User: The target is a glutaredoxin-like protein from Mortierellaceae.

Target sequence: MSVLPRLTLFTKANCGLCTTAKEALTRVQAKVPFELDEIDIYATPENVNYQKYMFDVPVVEMNGRVAMMHRVDQSKLIEILQSEQFKDIPLGQHNHEASK

Starting minibinder: QSIEEIIEKKDSLQEMYDFYSQLYLSYIPSLFFFFEIEENSEWIKEMKKIKKLLMKIYKKRAKKKKQ

Computed backbone of the complex, before any changes:
């Protein structure tokens, strides 16, 4: 079972904290592999589910659960990505048979 | 001035968001994972009350505009 963790960054327009969070995620991604999706919570007005985060963006979800809100803590994110939840991903010796 | 009165004076969603995000970061400078924050509960309970009030006011305003 060797799939990259998938993180989703929820953002909105006029959000300096969101820009800072994306930069932080990019820095972590340079150190620890994961896939990143970015969703503007207002880009699809008919999908109101994303707007549940309207006061909390930036929000990082990992495996469908909220991991961080308002700010990204790079050291803590690295710790989480390397934790028990991902310990069955061997360092440097992994077959990538299924993607996405 | 009560929190309700302060929130009622915010005229736009952007102003409500700015108020909430600045208040949140004043109390927790982002050192904690989401679940760790919930265990430190008195501050989190207060922030949840404030967000619930913001959502209530936002939904009331949205209903009036659609009618």
């Amino acid at each position: 079972m060797s799939v990259l963790p998938r993180l989703t960054l929820f953002t909105k327009a006029n959000c300096g904290l969101c820009t800072t969070a994306k930069e932080a995620l990019t820095r972590v991604q340079a150190k620890v592999p994961f896939e990143l999706d970015e969703i503007d919570i207002y880009a699809t007005p008919e999908n109101v589910n994303y707007q549940k985060y309207m006061f909390d963006v930036p929000v990082v979800e990992m495996n469908g659960r909220v991991a961080m809100m308002h700010r990204v803590d790079q050291s803590k994110l690295i710790e989480i990505l390397q934790s028990e939840q991902f310990k069955d991903i061997p360092l440097g010796q992994h077959n990538h048979e299924a993607s996405k | 001035q009560s929190i309700e009165e302060i929130i009622e004076k915010k005229d736009s969603l952007q102003e409500m968001y700015d108020f909430y995000s600045q208040l949140y970061l004043s109390y927790i400078p982002s050192l904690f994972f989401f679940f760790e924050i919930e265990e430190n509960s008195e501050w989190i309970k207060e922030m949840k009350k404030i967000k619930k009030l913001l959502m209530k006011i936002y939904k009331k305003r949205a209903k009036k505009k659609k009618q």

Expert: Every structure and outcome here comes from a computational prediction, not from an assay.

User: Binder Met16 packs against target Phe55. In which direction does Met16Leu push binding?

Expert: Nowhere; predicted binding stays put, so the starting design remains. Leucine also meets target Phe55, suggesting either hydrophobic side chain serves.

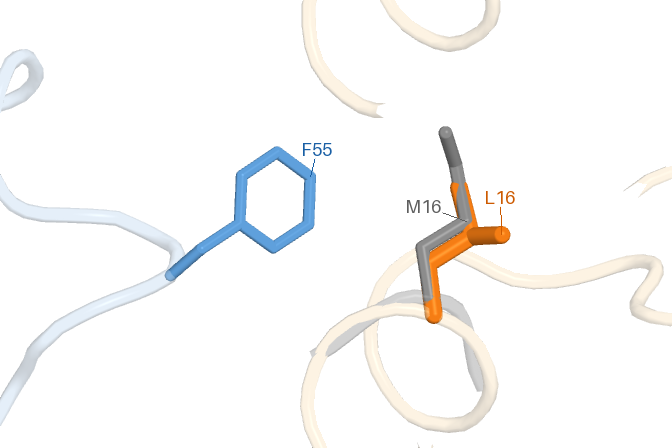
Met16Leu beside target Phe55, with the old side chain gray, the new one orange and target residues blue. Only one of the repeated predictions is pictured each time, with dashes for its possible hydrogen bonds; only those that persist from model to model count as bonds in the text.

User: Binder Tyr24 touches target His70, while binder Phe34 contacts target Val66, Ala67 and Met69. Predict how Tyr24Trp/Phe34Tyr shifts affinity.

Expert: Upward; predicted affinity rises, and both mutations carry forward. Binder Trp24 spans target Met69 and His70, while binder Tyr34 moves to target Lys76 and Ile80. Tryptophan's broader ring may help, but neither mutation is tested alone.

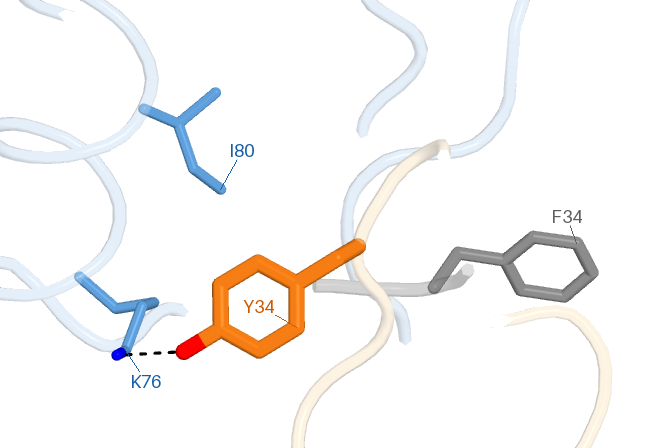
Phe34Tyr near target Lys76 and Ile80, with the old binder overlaid on the new pose.

User: Binder Tyr17 contacts target Lys12, Phe55 and Val57; binder Leu25 contacts target Leu17 and Arg71. Does Tyr17Trp/Leu25Ala outperform the best design so far?

Expert: No, it is predicted to bind far worse. Tryptophan keeps those partners and adds target Cys15 and Leu17, but alanine only grazes target Arg71. Lost leucine packing or crowding by the larger ring could be responsible.

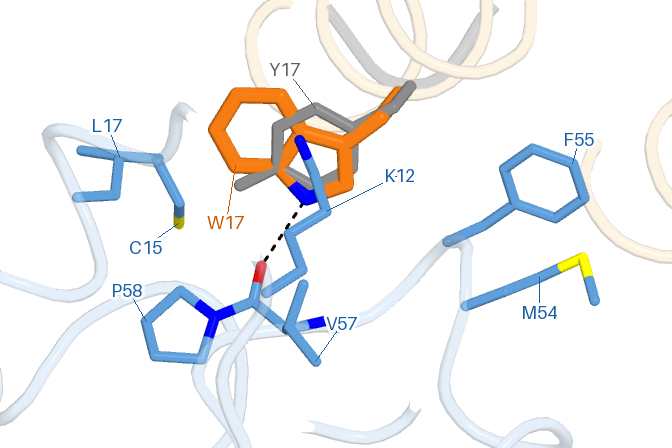
Tyr17Trp among target Lys12, Cys15, Leu17, Phe55 and Val57.

User: Binder Gln14 hydrogen-bonds to target Lys12 and Asn14; binder Lys51 touches target Phe55 and forms a salt bridge with Asp56. Which way does Gln14Lys/Lys51Asp push binding?

Expert: Sharply downward in the prediction, with no reliable pose. Both mutations would put like charges together, so repulsion is a plausible cause.

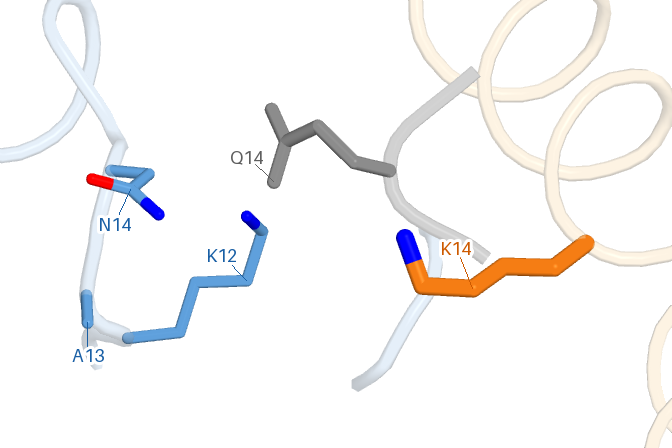
Gln14Lys overlaid on the earlier pose near target Lys12, Ala13 and Asn14.

User: Binder Tyr20 rests on target Phe55 and His70, and binder Phe32 on target Asp73. Predict the affinity shift for Tyr20Leu/Phe32Val.

Expert: Predicted affinity drops steeply, and the binder cannot be placed confidently. Losing two aromatic rings may remove too much packing.

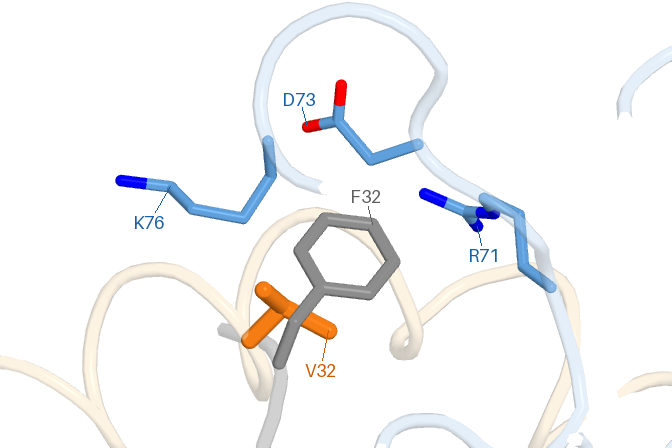
Phe32Val overlaid on the earlier pose near target Arg71, Asp73 and Lys76.

User: Binder Tyr17 hydrogen-bonds to the backbone of target Val57, and binder Phe33 touches target Met69. Does Tyr17Gly/Phe33Trp beat the best design so far?

Expert: No, modelled binding is far worse, and the pose is uncertain. Glycine removes a ring and may loosen the binder's second helix, though tryptophan could also contribute.

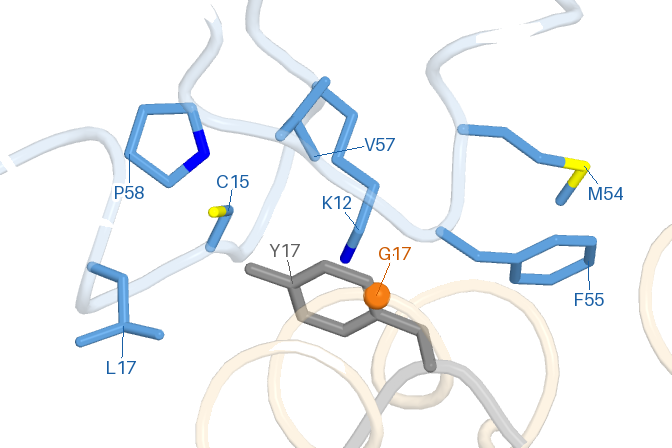
Tyr17Gly near target Lys12, Phe55 and Val57.

User: Leu31, in the binder's loop, has no steady target contact. Where does Leu31Asn push binding?

Expert: Upward in the prediction, so it carries forward. Asparagine touches target Lys76, and its backbone hydrogen-bonds to target Asp73. Binder Ile28 and Ser30 gain hydrogen bonds to target Arg71 and Asp73, respectively. A polar residue seems to settle the loop against this charged surface.

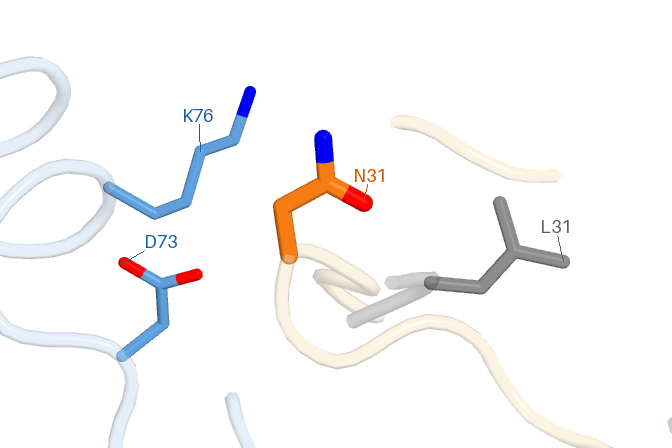
Leu31Asn near target Asp73 and Lys76, with the old binder overlaid on the new pose.

User: Leu54, in the binder's third helix, lies against target Phe55. Predict how Leu54Tyr shifts affinity.

Expert: Computed affinity falls sharply. Tyrosine still meets target Phe55, so the contacts don't explain the loss; its bulk may fit poorly.

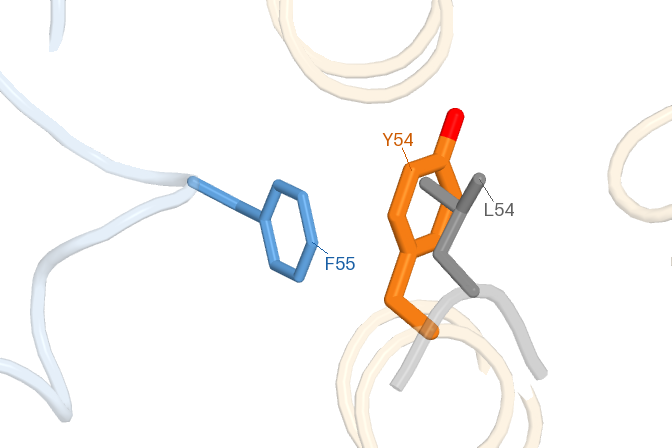
Leu54Tyr beside target Phe55.

User: Binder Tyr17 contacts target Lys12, Phe55 and Val57; binder Phe33 now contacts target Met62, Ala67, Met68, Lys76 and Ile80; binder Lys49 has no steady partner. Does Tyr17His/Phe33Ser/Lys49Arg outperform the best design so far?

Expert: No, predicted binding is on par, and the variant is set aside. Histidine preserves tyrosine's contacts, serine keeps only target Lys76, and arginine gains none. Binder Ser21 reaches target His70 and binder Phe35 reaches target Ile80, perhaps compensating.

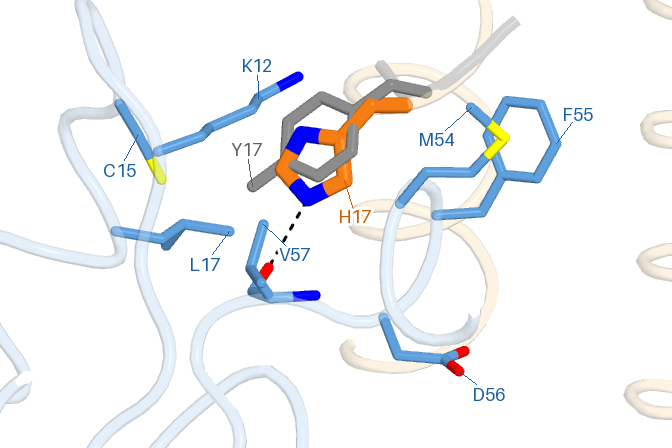
Tyr17His near target Lys12, Phe55 and Val57.

User: Binder Leu13 touches target Met54 and Phe55, binder Trp24 touches target His70, and binder Glu42 lacks steady contacts. Which way does Leu13Pro/Trp24Tyr/Glu42Ser push binding?

Expert: Downward, by prediction. Proline only brushes leucine's partners, while tyrosine retains target His70. The smaller ring may cost some packing, but its effect isn't isolated.

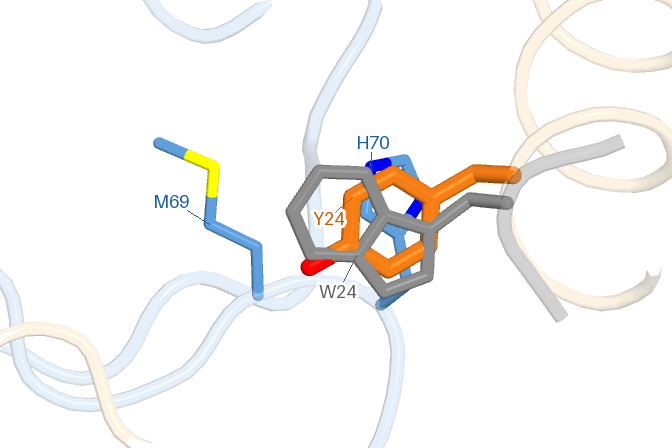
Trp24Tyr beside target Met69 and His70.

User: Binder Leu13 meets target Met54 and Phe55, binder Phe33 covers the patch around target Ala67, and binder Ala62 has no steady partner. Predict the shift for Leu13Pro/Phe33Ser/Ala62Glu.

Expert: Upward; predicted affinity rises, and all three carry forward. Proline makes only glancing contact, serine keeps target Lys76, and glutamate finds no partner. Binder Phe35 gains target Ile80, but it did so in the earlier serine variant too, so the contacts don't explain the improvement.

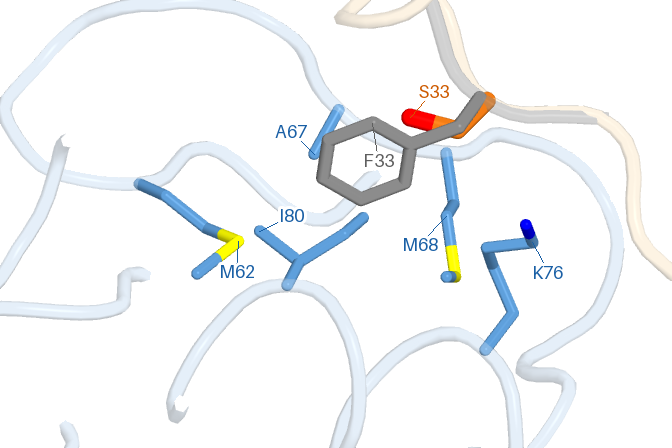
Phe33Ser among target Met62, Ala67, Met68, Lys76 and Ile80.

User: Binder Tyr17 still contacts target Lys12, Phe55 and Val57, and binder Ile28's backbone bonds to target Arg71. Is Tyr17His/Ile28Ala an improvement?

Expert: No, modelled binding is about equal, so neither is kept. Histidine holds those contacts and adds a hydrogen bond to target Lys12, while the loop loses its bonds to target Arg71 and Asp73. Gains and losses may cancel.

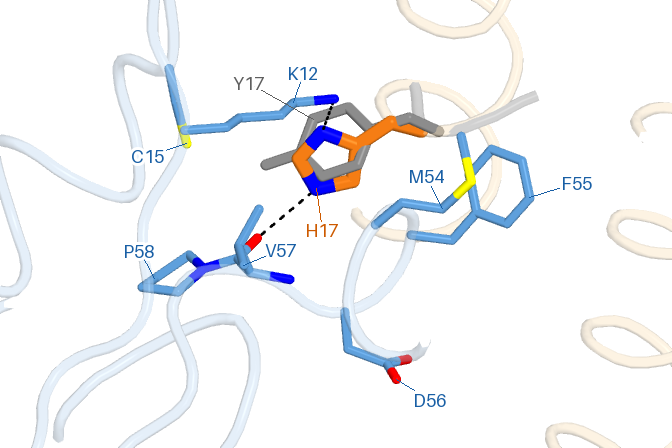
Tyr17His beside target Lys12, Phe55, Asp56 and Val57.

User: Binder Leu25 sits against target Leu17 and Arg71. Where does Leu25Ile push binding?

Expert: Nowhere in the prediction, so leucine stays. Isoleucine reaches the same partners, probably because it is similarly sized and hydrophobic.

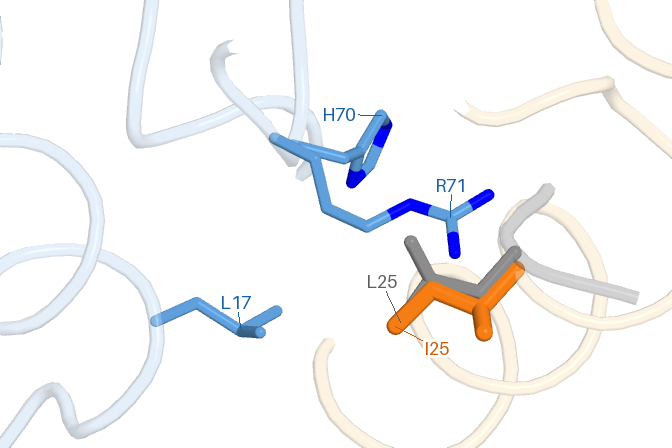
Leu25Ile near target Leu17, His70 and Arg71.

User: Binder Pro29 grazes target Arg71, binder Ser30 contacts target Arg71 and Asp73, and binder Tyr58 rests on target Met54. Predict the shift for Pro29Ala/Ser30Ala/Tyr58Thr.

Expert: Expected affinity drops greatly, and the pose shifts. Neither alanine holds a contact, and threonine scarcely reaches target Met54 and Phe55. The loop and third helix may loosen together.

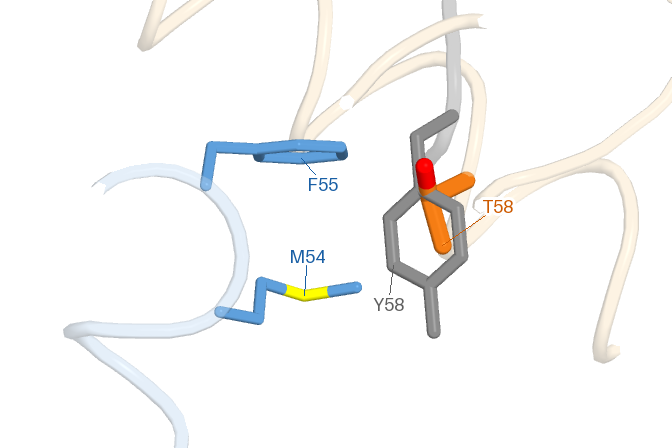
Tyr58Thr beside target Met54 and Phe55.

User: Returning to binder Leu25, against target Leu17 and Arg71, does Leu25Asn outperform the best design so far?

Expert: No, it is predicted to underperform. Asparagine hydrogen-bonds to target Arg71 but loses target Leu17. Since isoleucine is tolerated, hydrophobic packing appears to matter more than that bond.

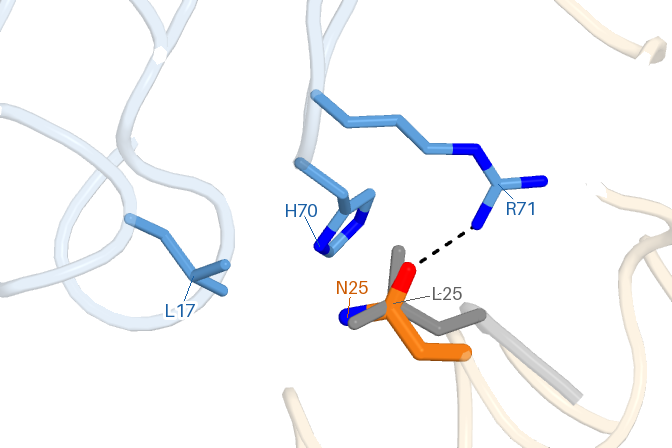
Leu25Asn near target Leu17, His70 and Arg71.

User: Binder Asn31 touches target Lys76, and binder Leu54 touches target Phe55. Which way does Asn31Leu/Leu54Lys push binding?

Expert: Far downward in the prediction, with no dependable pose. This undoes a favorable loop mutation and puts a charge at a hydrophobic contact; both may hurt.

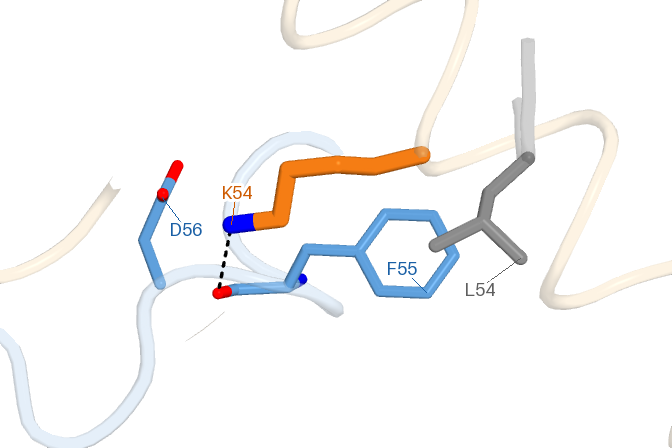
Leu54Lys near target Phe55 and Asp56.

User: Binder Gln14 bonds to target Lys12, and binder Lys51 pairs with target Asp56. Predict the shift for Gln14Asp/Lys51Tyr.

Expert: Neither direction; predicted affinity is about unchanged, and neither is kept. Aspartate forms a salt bridge with target Lys12. Tyrosine packs against target Phe55 and Asp56 and hydrogen-bonds to the nearby target backbone. These gains may offset lysine's lost salt bridge.

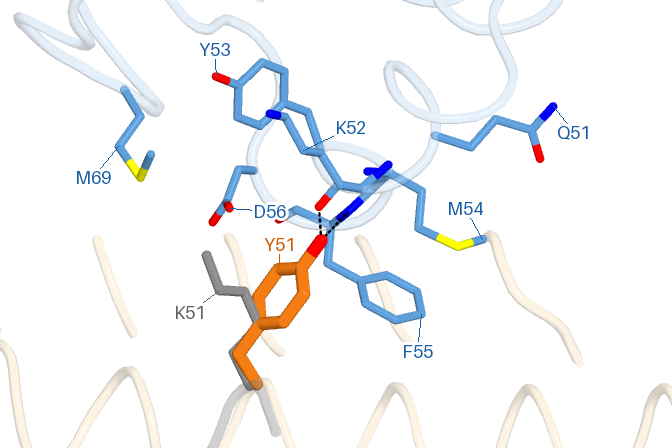
Lys51Tyr among target Lys52, Met54, Phe55 and Asp56.

User: Binder Tyr17 lies against target Lys12, Phe55 and Val57. Does Tyr17Asp beat the best design so far?

Expert: No, computed binding is weaker. Aspartate pairs with target Lys12 and keeps Phe55, but loses the packing and backbone bond at target Val57. Histidine preserves both, which may explain why its variants hold level.

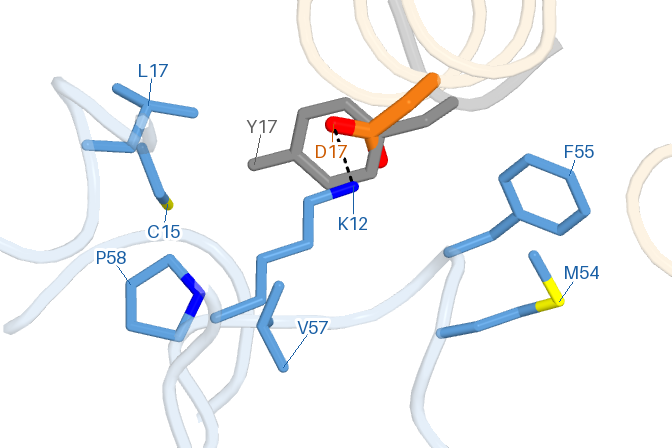
Tyr17Asp near target Lys12, Phe55 and Val57.

User: Binder Tyr20 contacts target Phe55 and His70, binder Leu25 meets target Leu17 and Arg71, and binder Asn31 touches target Lys76. Where does Tyr20Gln/Leu25Asp/Asn31Arg push binding?

Expert: Steeply downward, by prediction. Glutamine keeps only target Phe55, aspartate bonds to target His70 and Arg71, and arginine just brushes target Asp73. The new polar contacts apparently cannot replace the lost packing and loop hydrogen bonds.

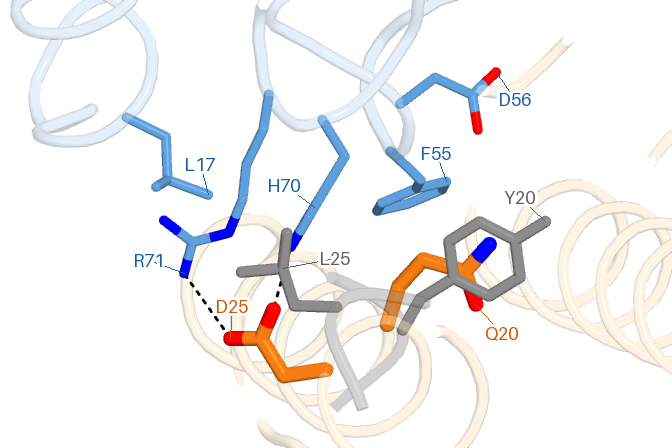
Leu25Asp and Tyr20Gln among target Leu17, Phe55, Asp56, His70 and Arg71.

User: Which design is best overall?

Expert: The one carrying Leu13Pro/Tyr24Trp/Leu31Asn/Phe33Ser/Phe34Tyr/Ala62Glu. It is predicted to bind far better than the start, with a confidently modelled interface.

Final sequence: QSIEEIIEKKDSPQEMYDFYSQLWLSYIPSNFSYFEIEENSEWIKEMKKIKKLLMKIYKKREKKKKQ

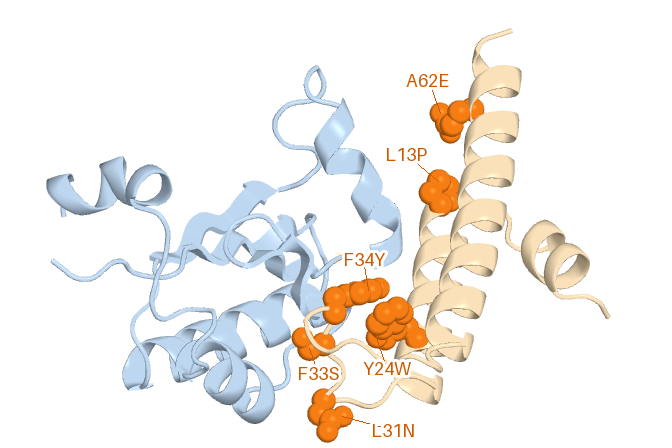
The final complex, with the target pale blue, the binder pale orange and side chains that differ from the start as orange spheres.

User: What does this target want from a binder?

Expert: The predictions favor hydrophobic packing around target Met54 and Phe55, supplied by binder Met16, Tyr17, Tyr20, Leu54, Met55 and Tyr58. On the binder, position 17 suits tyrosine or histidine reaching target Val57, position 25 suits leucine or isoleucine against target Leu17, and position 24 may prefer tryptophan at target His70. Binder positions 14 and 51 do about equally well as glutamine and lysine or as aspartate and tyrosine, facing target Lys12 and Asp56.

In the binder's loop, the predictions favor polar residues, especially Asn31, along target Arg71, Asp73 and Lys76, with aromatic binder Tyr34 and Phe35 covering the strand around target Ala67.

They disfavor tyrosine at binder position 54 and trading packing for polar bonds at 17 or 25. Combined mutations also argue against placing like charges opposite target Lys12 and Asp56, or removing the rings at binder positions 20 and 58.